Researcher: The target is a bacterial PhnB-like domain-containing protein: MTSVRPHLWFGNNQAAEAARFYAEHIPESSVTNVLTAPDGVPGVTEGSEFIVEFTVAGLPVIGLNADTTLSLDDAFSFYLRVETQDEVDRYWELLTADGGAPGPCGWCRDRFGVSWQVIPERLEELCGDYSTDANKRAMAAMLQMGKIDIATLEQAHAGEP

The starting minibinder is: GRKLSLHEIRFLALILSRAGGDEAVIERAQRALVDYVLYAEDDDEERYRELMSAVQEAVESSQ

Structure prediction before any mutation:
């Protein structure tokens, strides 16, 4: 059967560290295989963690560690869809801490250079087509956020100050 | 001519946050984005053009 999974080149050589971090902190995440480098691969140290197979939130991913001028950027991101404010808060803190950085409207970047979007389902419901004045207010409120605050979206939607 | 979607609005917000150019130019574009969301009617060509011009200027300032 034909299948596909992301293959991410970690130019910072942090693929194994990233995979272990996700496995420790994100449900349905695990490191499934680590292949160590043979001798003679250009830009790769013999015996290093070269190819890392892992799952993040149920999604299989391959990470590659090799020296490069390339870096991960916002051209790829994990869209992390969650239900509750507690989940938003936990993932946001997890991903933006210790060398990560917040971004606008639910975007952030983690300490390994991986981009994420932490998006509660309620944001999509309140802002999805933004056809009504209530939806437009919620969207405008979202534009003032980094981490999404569901209560603030609800208040804007309802017309509350 | 169409109305920008949620994904497009959030994309423009990201681009403006990543722009490294003139802060005043970026802030003007961010305000234009909010104005578009709040006030643009369907097929509002003028607000769309103003927004895209402001975004273009912000992007070019970071090159």
């Amino acid at each position: 059967m034909t299948s596909v999974r992301p293959h991410l080149w970690f130019g910072n050589n942090q693929a194994a560290e990233a995979a272990r971090f996700y496995a420790e902190h994100i449900p349905e995440s695990s490191v499934t295989n680590v292949l160590t480098a043979p001798d003679g691969v250009p830009g790769v140290t013999e015996g290093s963690e070269f190819i890392v197979e892992f799952t993040v939130a149920g999604l299989p991913v391959i990470g590659l560690n090799a020296d490069t001028t390339l870096s991960l950027d916002d051209a790829f991101s994990f869209y992390l869809r969650v239900e509750t404010q507690d989940e938003v808060d936990r993932y946001w803190e997890l991903l933006t801490a210790d060398g990560g950085a917040p971004g606008p409207c639910g975007w952030c970047r983690d300490r390994f250079g991986v981009s994420w979007q932490v998006i509660p389902e309620r944001l999509e419901e309140l802002c999805g087509d933004y056809s009504t004045d209530a939806n437009k207010r919620a969207m405008a409120a979202m534009l003032q956020m980094g981490k999404i605050d569901i209560a603030t979206l609800e208040q804007a939607h309802a017309g509350e100050p | 001519g169409r109305k920008l979607s949620l994904h497009e609005i959030r994309f423009l917000a990201l681009i403006l946050s990543r722009a490294g150019g003139d802060e005043a130019v970026i802030e003007r574009a961010q305000r234009a984005l909010v104005d578009y969301v709040l006030y643009a009617e369907d097929d509002d060509e003028e607000r769309y053009r103003e927004l895209m011009s402001a975004v273009q200027e912000a992007v070019e300032s970071s090159q």

Where do they meet?

Modeller: The binder's first helix runs from the target's Met139, Met142 and Leu143 across to Pro104, Trp107 and Asp74. Its second helix also covers Leu143, and its opening loop meets the target's Tyr130. Every structure and effect here is predicted, and none is measured.

Researcher: Is mutating binder leucine 4 to isoleucine and arginine 10 to phenylalanine bad news for binding?

Modeller: Yes, the prediction is very bad news. Leu4's backbone originally hydrogen-bonds to target Tyr130, and Arg10 to target Cys105 and Gln117. The mutant has no reliable placement, and neither mutation can be singled out.

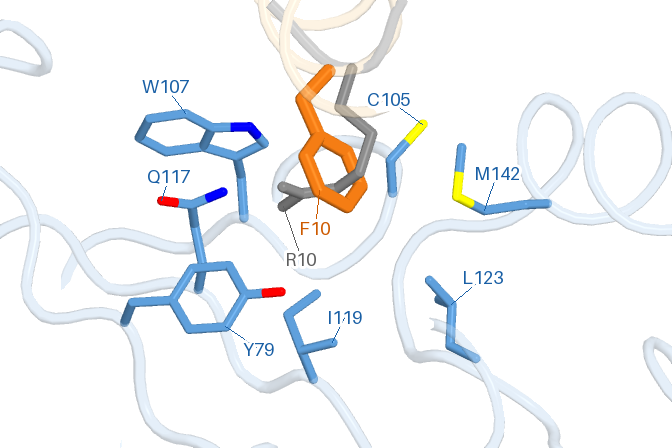
Arginine 10 to phenylalanine near target Cys105 and Gln117, with the old side chain gray, the new orange and target residues blue. Each close-up shows one of several predicted models, with close polar atoms joined by dashes; the description keeps to bonds found in a majority of the models.

Researcher: Is arginine 10 to methionine likely to be harmful?

Modeller: No, it is predicted to be neutral, so the template, our best design so far, stays. Met10 gives up the hydrogen bonds but still touches target Met142, while binder Ile9 gains target Tyr130. Nonpolar contact may offset the loss.

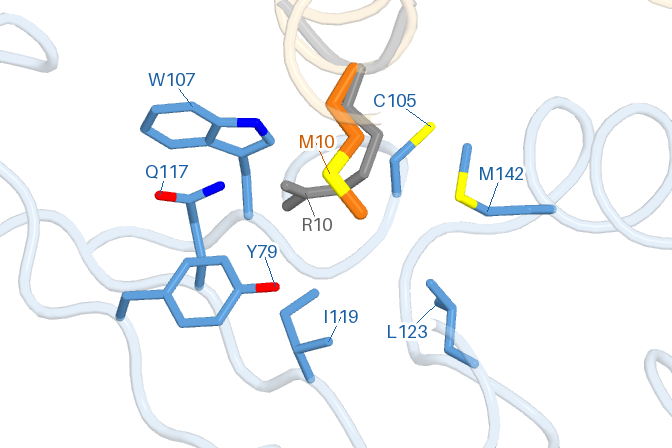
Arginine 10 to methionine near target Gln117 and Met142.

Researcher: Is binding gained or reduced with leucine 14 to phenylalanine and serine 17 to methionine?

Modeller: Predicted binding is reduced. Both original first-helix residues rest on target Pro104, with Leu14 also against Asp74 and Trp107. Larger side chains may crowd this patch, though the mutant's position is uncertain.

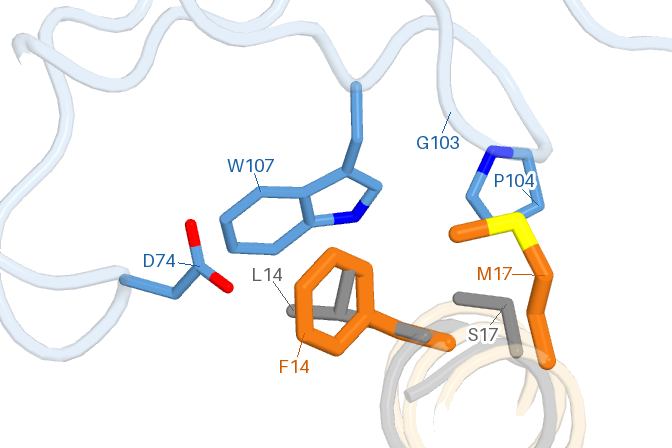
Leucine 14 to phenylalanine and serine 17 to methionine near target Pro104 and Trp107.

Researcher: Is the lysine 3 to arginine version a better binder than the template?

Modeller: Yes, it is predicted to be better, and becomes the template. Either loop residue lies against target Tyr130, hydrogen-bonds to its backbone and sits near the target's similarly charged Lys136. Binder Leu6 loses target Leu123. These contacts don't explain the gain.

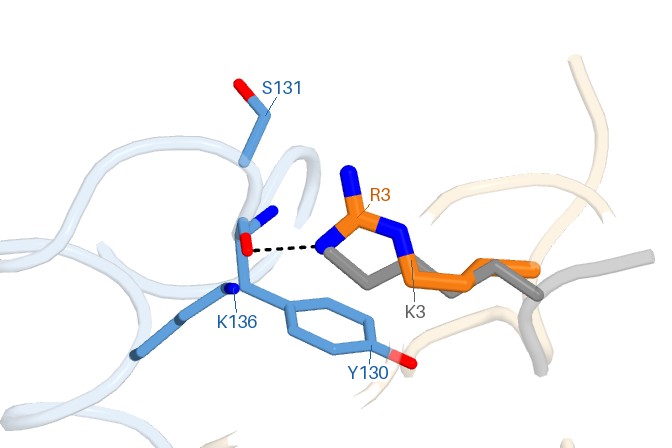
Lysine 3 to arginine near target Tyr130 and Lys136.

Researcher: Explain what tyrosine 36 to phenylalanine with glutamate 41 to aspartate does.

Modeller: It impairs modelled binding. Either second-helix ring only grazes target Tyr130, and the shorter Asp41 loses a marginal loop contact with target Lys136. Binder Arg3's hydrogen bond and Val37's contact with Tyr130 also disappear, so the cost may be indirect.

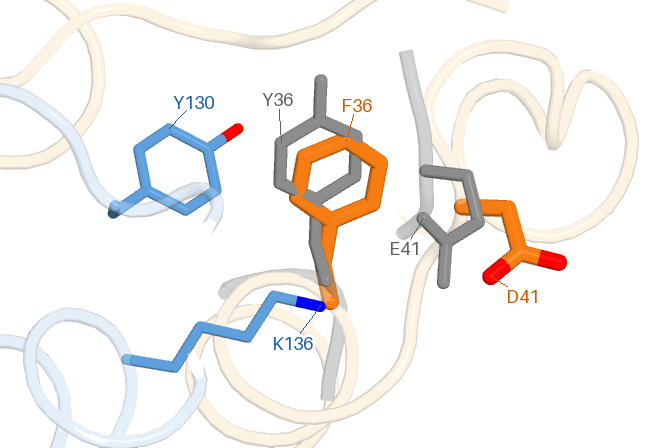
Tyrosine 36 to phenylalanine and glutamate 41 to aspartate near target Tyr130 and Lys136.

Researcher: Is valine 37 to leucine with leucine 38 to glutamine bad news?

Modeller: Yes, predicted binding falls sharply. In the template, these second-helix residues cover target Tyr130, Lys136, Met139, Ala140 and Leu143. Added bulk or polarity may disturb that largely nonpolar fit, but no dependable complex emerges.

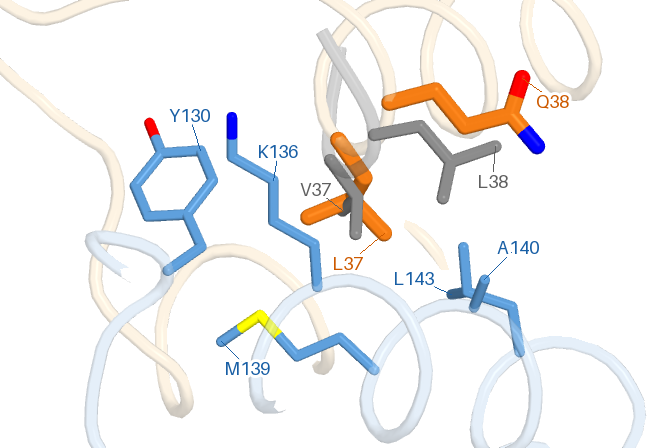
Valine 37 to leucine and leucine 38 to glutamine near target Met139 and Ala140.

Researcher: Is leucine 38 to glutamate likely to be harmful?

Modeller: Yes, harm is predicted. Glu38 keeps target Ala140 but no longer lies against Lys136, although binder Ala40 gains a backbone hydrogen bond to that lysine. Leucine's nonpolar shape seems more useful here than an opposite charge.

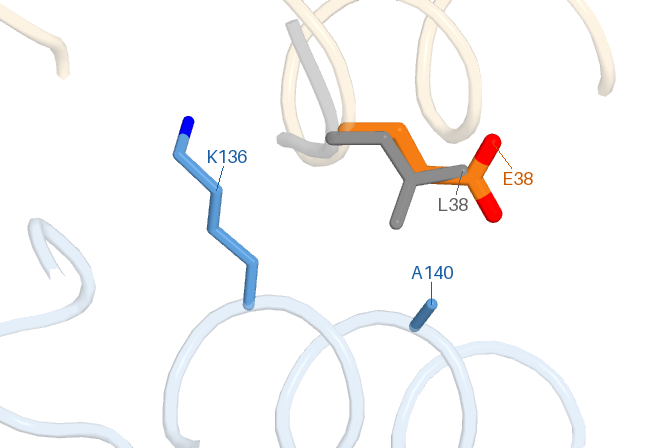
Leucine 38 to glutamate near target Lys136 and Ala140.

Researcher: Is binding gained or reduced with arginine 3 to threonine and isoleucine 9 to tyrosine?

Modeller: Greatly reduced in the prediction, with no trustworthy pose. The template's Arg3 holds target Tyr130, while first-helix Ile9 nestles against Met139 and Leu143. Threonine could be too short, tyrosine too bulky, or both.

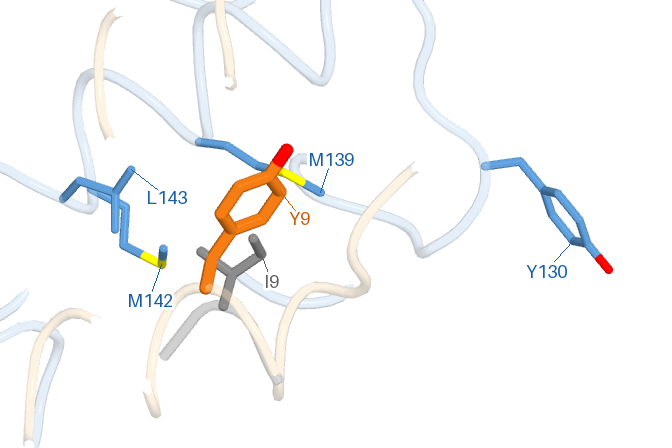
Isoleucine 9 to tyrosine near target Met139 and Leu143.

Researcher: Does leucine 14 to methionine with leucine 38 to isoleucine make a better binder than the template?

Modeller: No, a poorer one is predicted. Met14 keeps the same target partners. Ile38 still touches target Ala140 and trades packing against Lys136 for a backbone hydrogen bond. The contacts offer no clear cause.

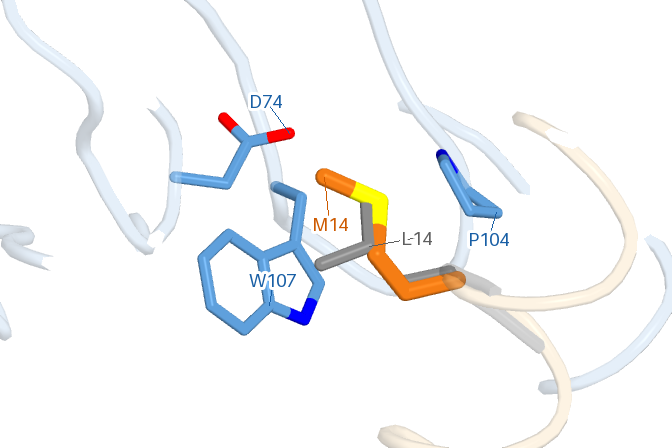
Leucine 14 to methionine near target Asp74, Pro104 and Trp107.

Researcher: Explain what arginine 10 to serine does.

Modeller: It impairs predicted binding. Ser10 hydrogen-bonds to target Trp107 but loses Cys105, Gln117, Ile119 and Met142. Since methionine is tolerated, reach probably matters more here than charge.

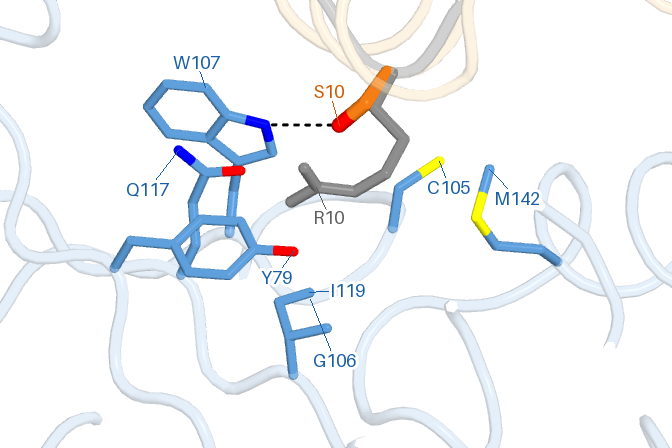
Arginine 10 to serine near target Trp107 and Met142.

Researcher: Is leucine 6 to isoleucine with isoleucine 9 to glutamate bad news?

Modeller: Yes, expected binding is far weaker, and the binder cannot be placed reliably. Both original first-helix residues touch target Met139, with Leu6 also reaching Cys127 and Met142. Burying a charge there is plausibly costly, though altered branching at position 6 may contribute.

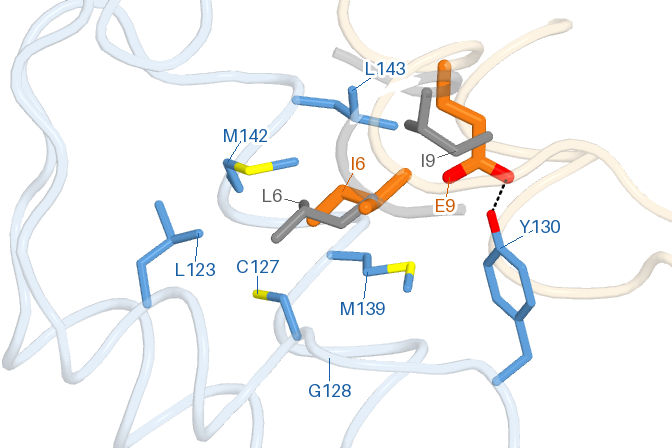
Leucine 6 to isoleucine and isoleucine 9 to glutamate near target Cys127 and Met139.

Researcher: Is histidine 7 to glutamine likely to be harmful?

Modeller: No, the prediction is about level, and the template keeps histidine. This first-helix position exchanges packing against target Tyr79 for a hydrogen bond to it, apparently an even trade.

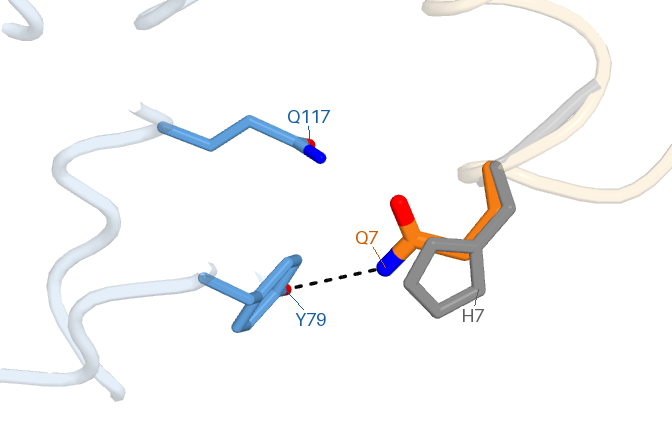
Histidine 7 to glutamine near target Tyr79.

Researcher: Is binding gained or reduced with arginine 18 to leucine and valine 34 to isoleucine?

Modeller: Computed binding is greatly reduced. On the first helix, Leu18 touches target Asp74 but cannot form arginine's salt bridge. On the second, Ile34 keeps target Leu143 and adds Gln144. The lost charge pair is a plausible cause, but this trial doesn't isolate it.

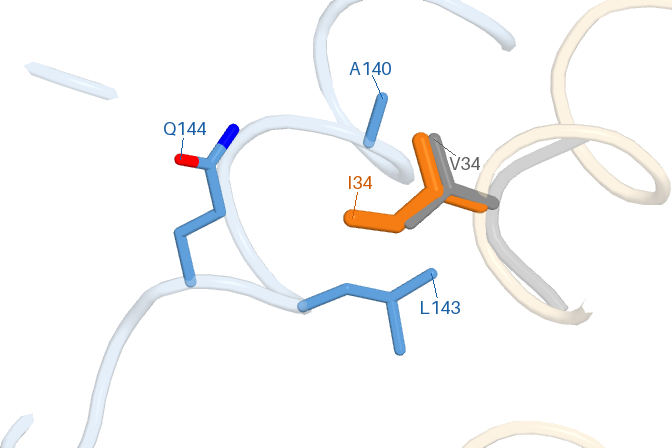
Valine 34 to isoleucine near target Leu143 and Gln144.

Researcher: Is the leucine 33 to tyrosine version a better binder than the template?

Modeller: No, it is predicted to be far poorer, without a convincing pose. Leu33, on the second helix, meets target Leu143. A large ring with a polar tip may fit badly there or disturb the binder's own fold.

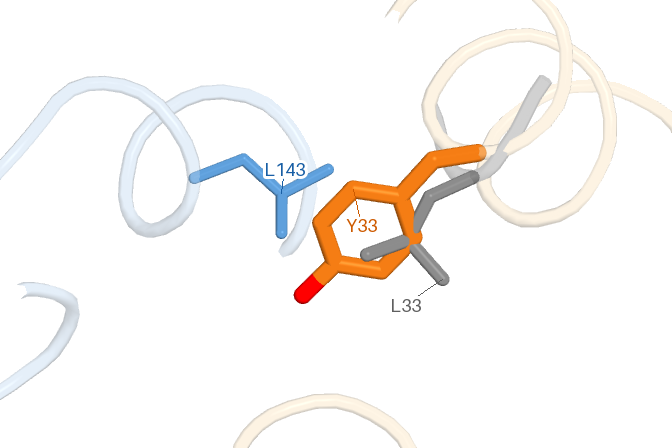
Leucine 33 to tyrosine near target Leu143.

Researcher: Explain what arginine 18 to valine with tyrosine 36 to phenylalanine does.

Modeller: It severely impairs predicted binding and leaves the placement unresolved. Valine cannot form a salt bridge with target Asp74, while Tyr36 only brushes target Tyr130. Both trials removing Arg18 fare very badly, suggesting the bridge matters, though each carries another mutation.

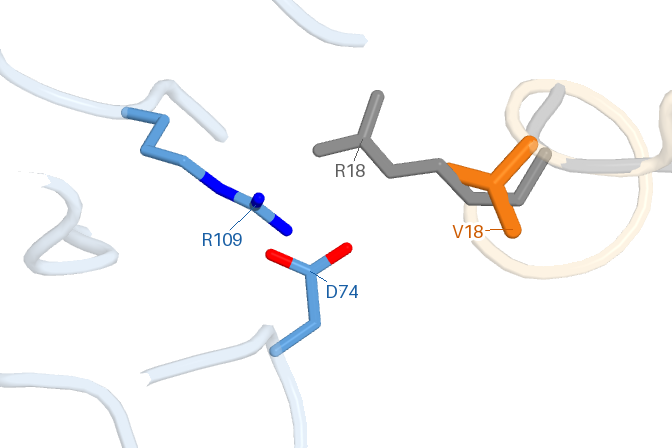
Arginine 18 to valine near target Asp74 and Arg109.

Researcher: Is arginine 10 to methionine with phenylalanine 11 to arginine bad news?

Modeller: No, predicted binding is far better, and this becomes the template. Met10 exchanges arginine's hydrogen bonds for a nonpolar seat against target Leu123 and Met142. Binder Leu6 regains Leu123, and Ala40's backbone bonds to target Lys136. Neither residue at position 11 steadily touches the target. Methionine alone is neutral in the starting design, so Arg11 or the combination may be responsible, in a way the contacts don't reveal.

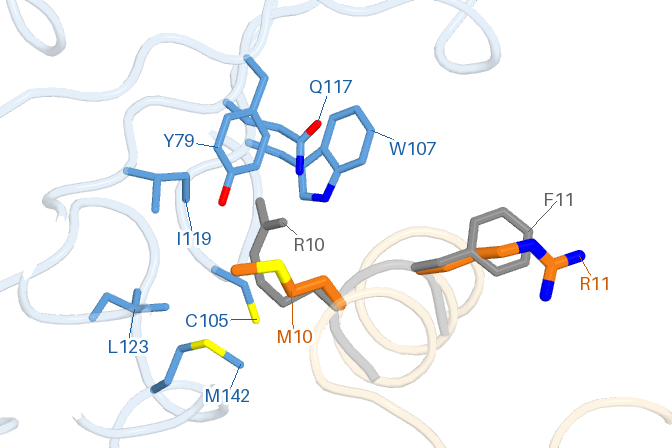
Arginine 10 to methionine and phenylalanine 11 to arginine near target Leu123 and Met142.

Researcher: Is isoleucine 9 to alanine with alanine 32 to leucine likely to be harmful?

Modeller: Yes, a large loss is predicted. Ala9 scarcely reaches target Met139 and Leu143, and binder Arg3 loses its hydrogen bond to target Tyr130. Position 32 has no lasting target contact either way. Lost packing at position 9 seems the likelier cause, though Leu32 could affect the fold.

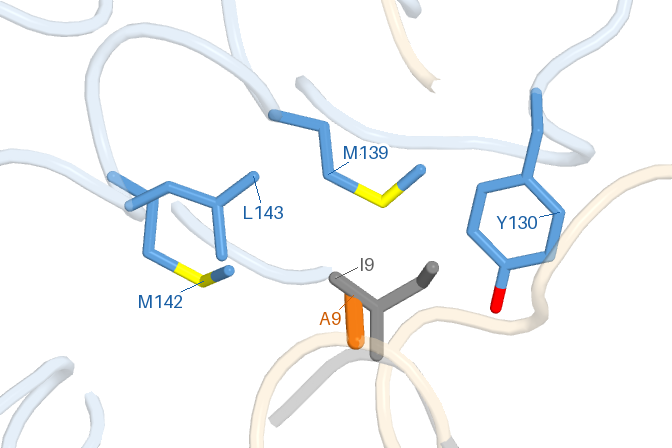
Isoleucine 9 to alanine near target Met139 and Leu143.

Researcher: Which design comes out best?

Modeller: The one carrying lysine 3 to arginine, arginine 10 to methionine and phenylalanine 11 to arginine. Its interface is confidently modelled, and it is predicted to bind far better than the start: GRRLSLHEIMRLALILSRAGGDEAVIERAQRALVDYVLYAEDDDEERYRELMSAVQEAVESSQ

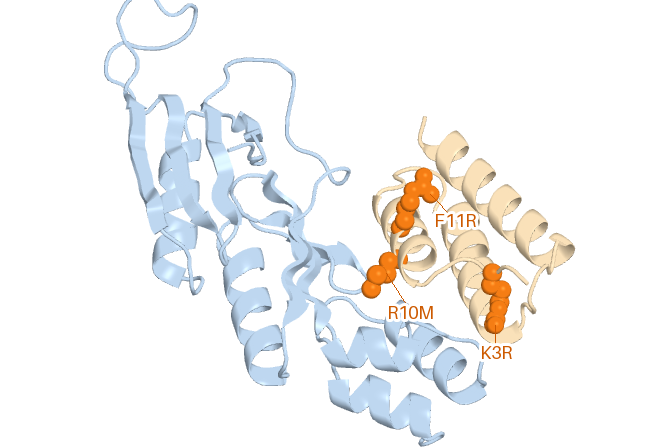
The final complex, with the target pale blue, the binder pale orange and the mutated side chains as orange spheres.

Researcher: What does this target want from a binder?

Modeller: The predictions favor an aliphatic core of binder Leu6, Ile9, Leu33, Val34, Val37 and Leu38 against the target's Met139 to Leu143 stretch, plus Leu14 against target Pro104 and Trp107. Position 10 suits a long, flexible side chain, best as methionine paired with Arg11. At the edges, they favor Arg3 at target Tyr130 and Arg18 opposite target Asp74, while position 7 accepts histidine or glutamine.

They argue against serine at 10, tyrosine at 33 and glutamate at 38. Less certainly, because those mutations come in pairs, they discourage resizing or charging Ile9, putting aromatic rings at 10 or 14, and removing Arg18's charge.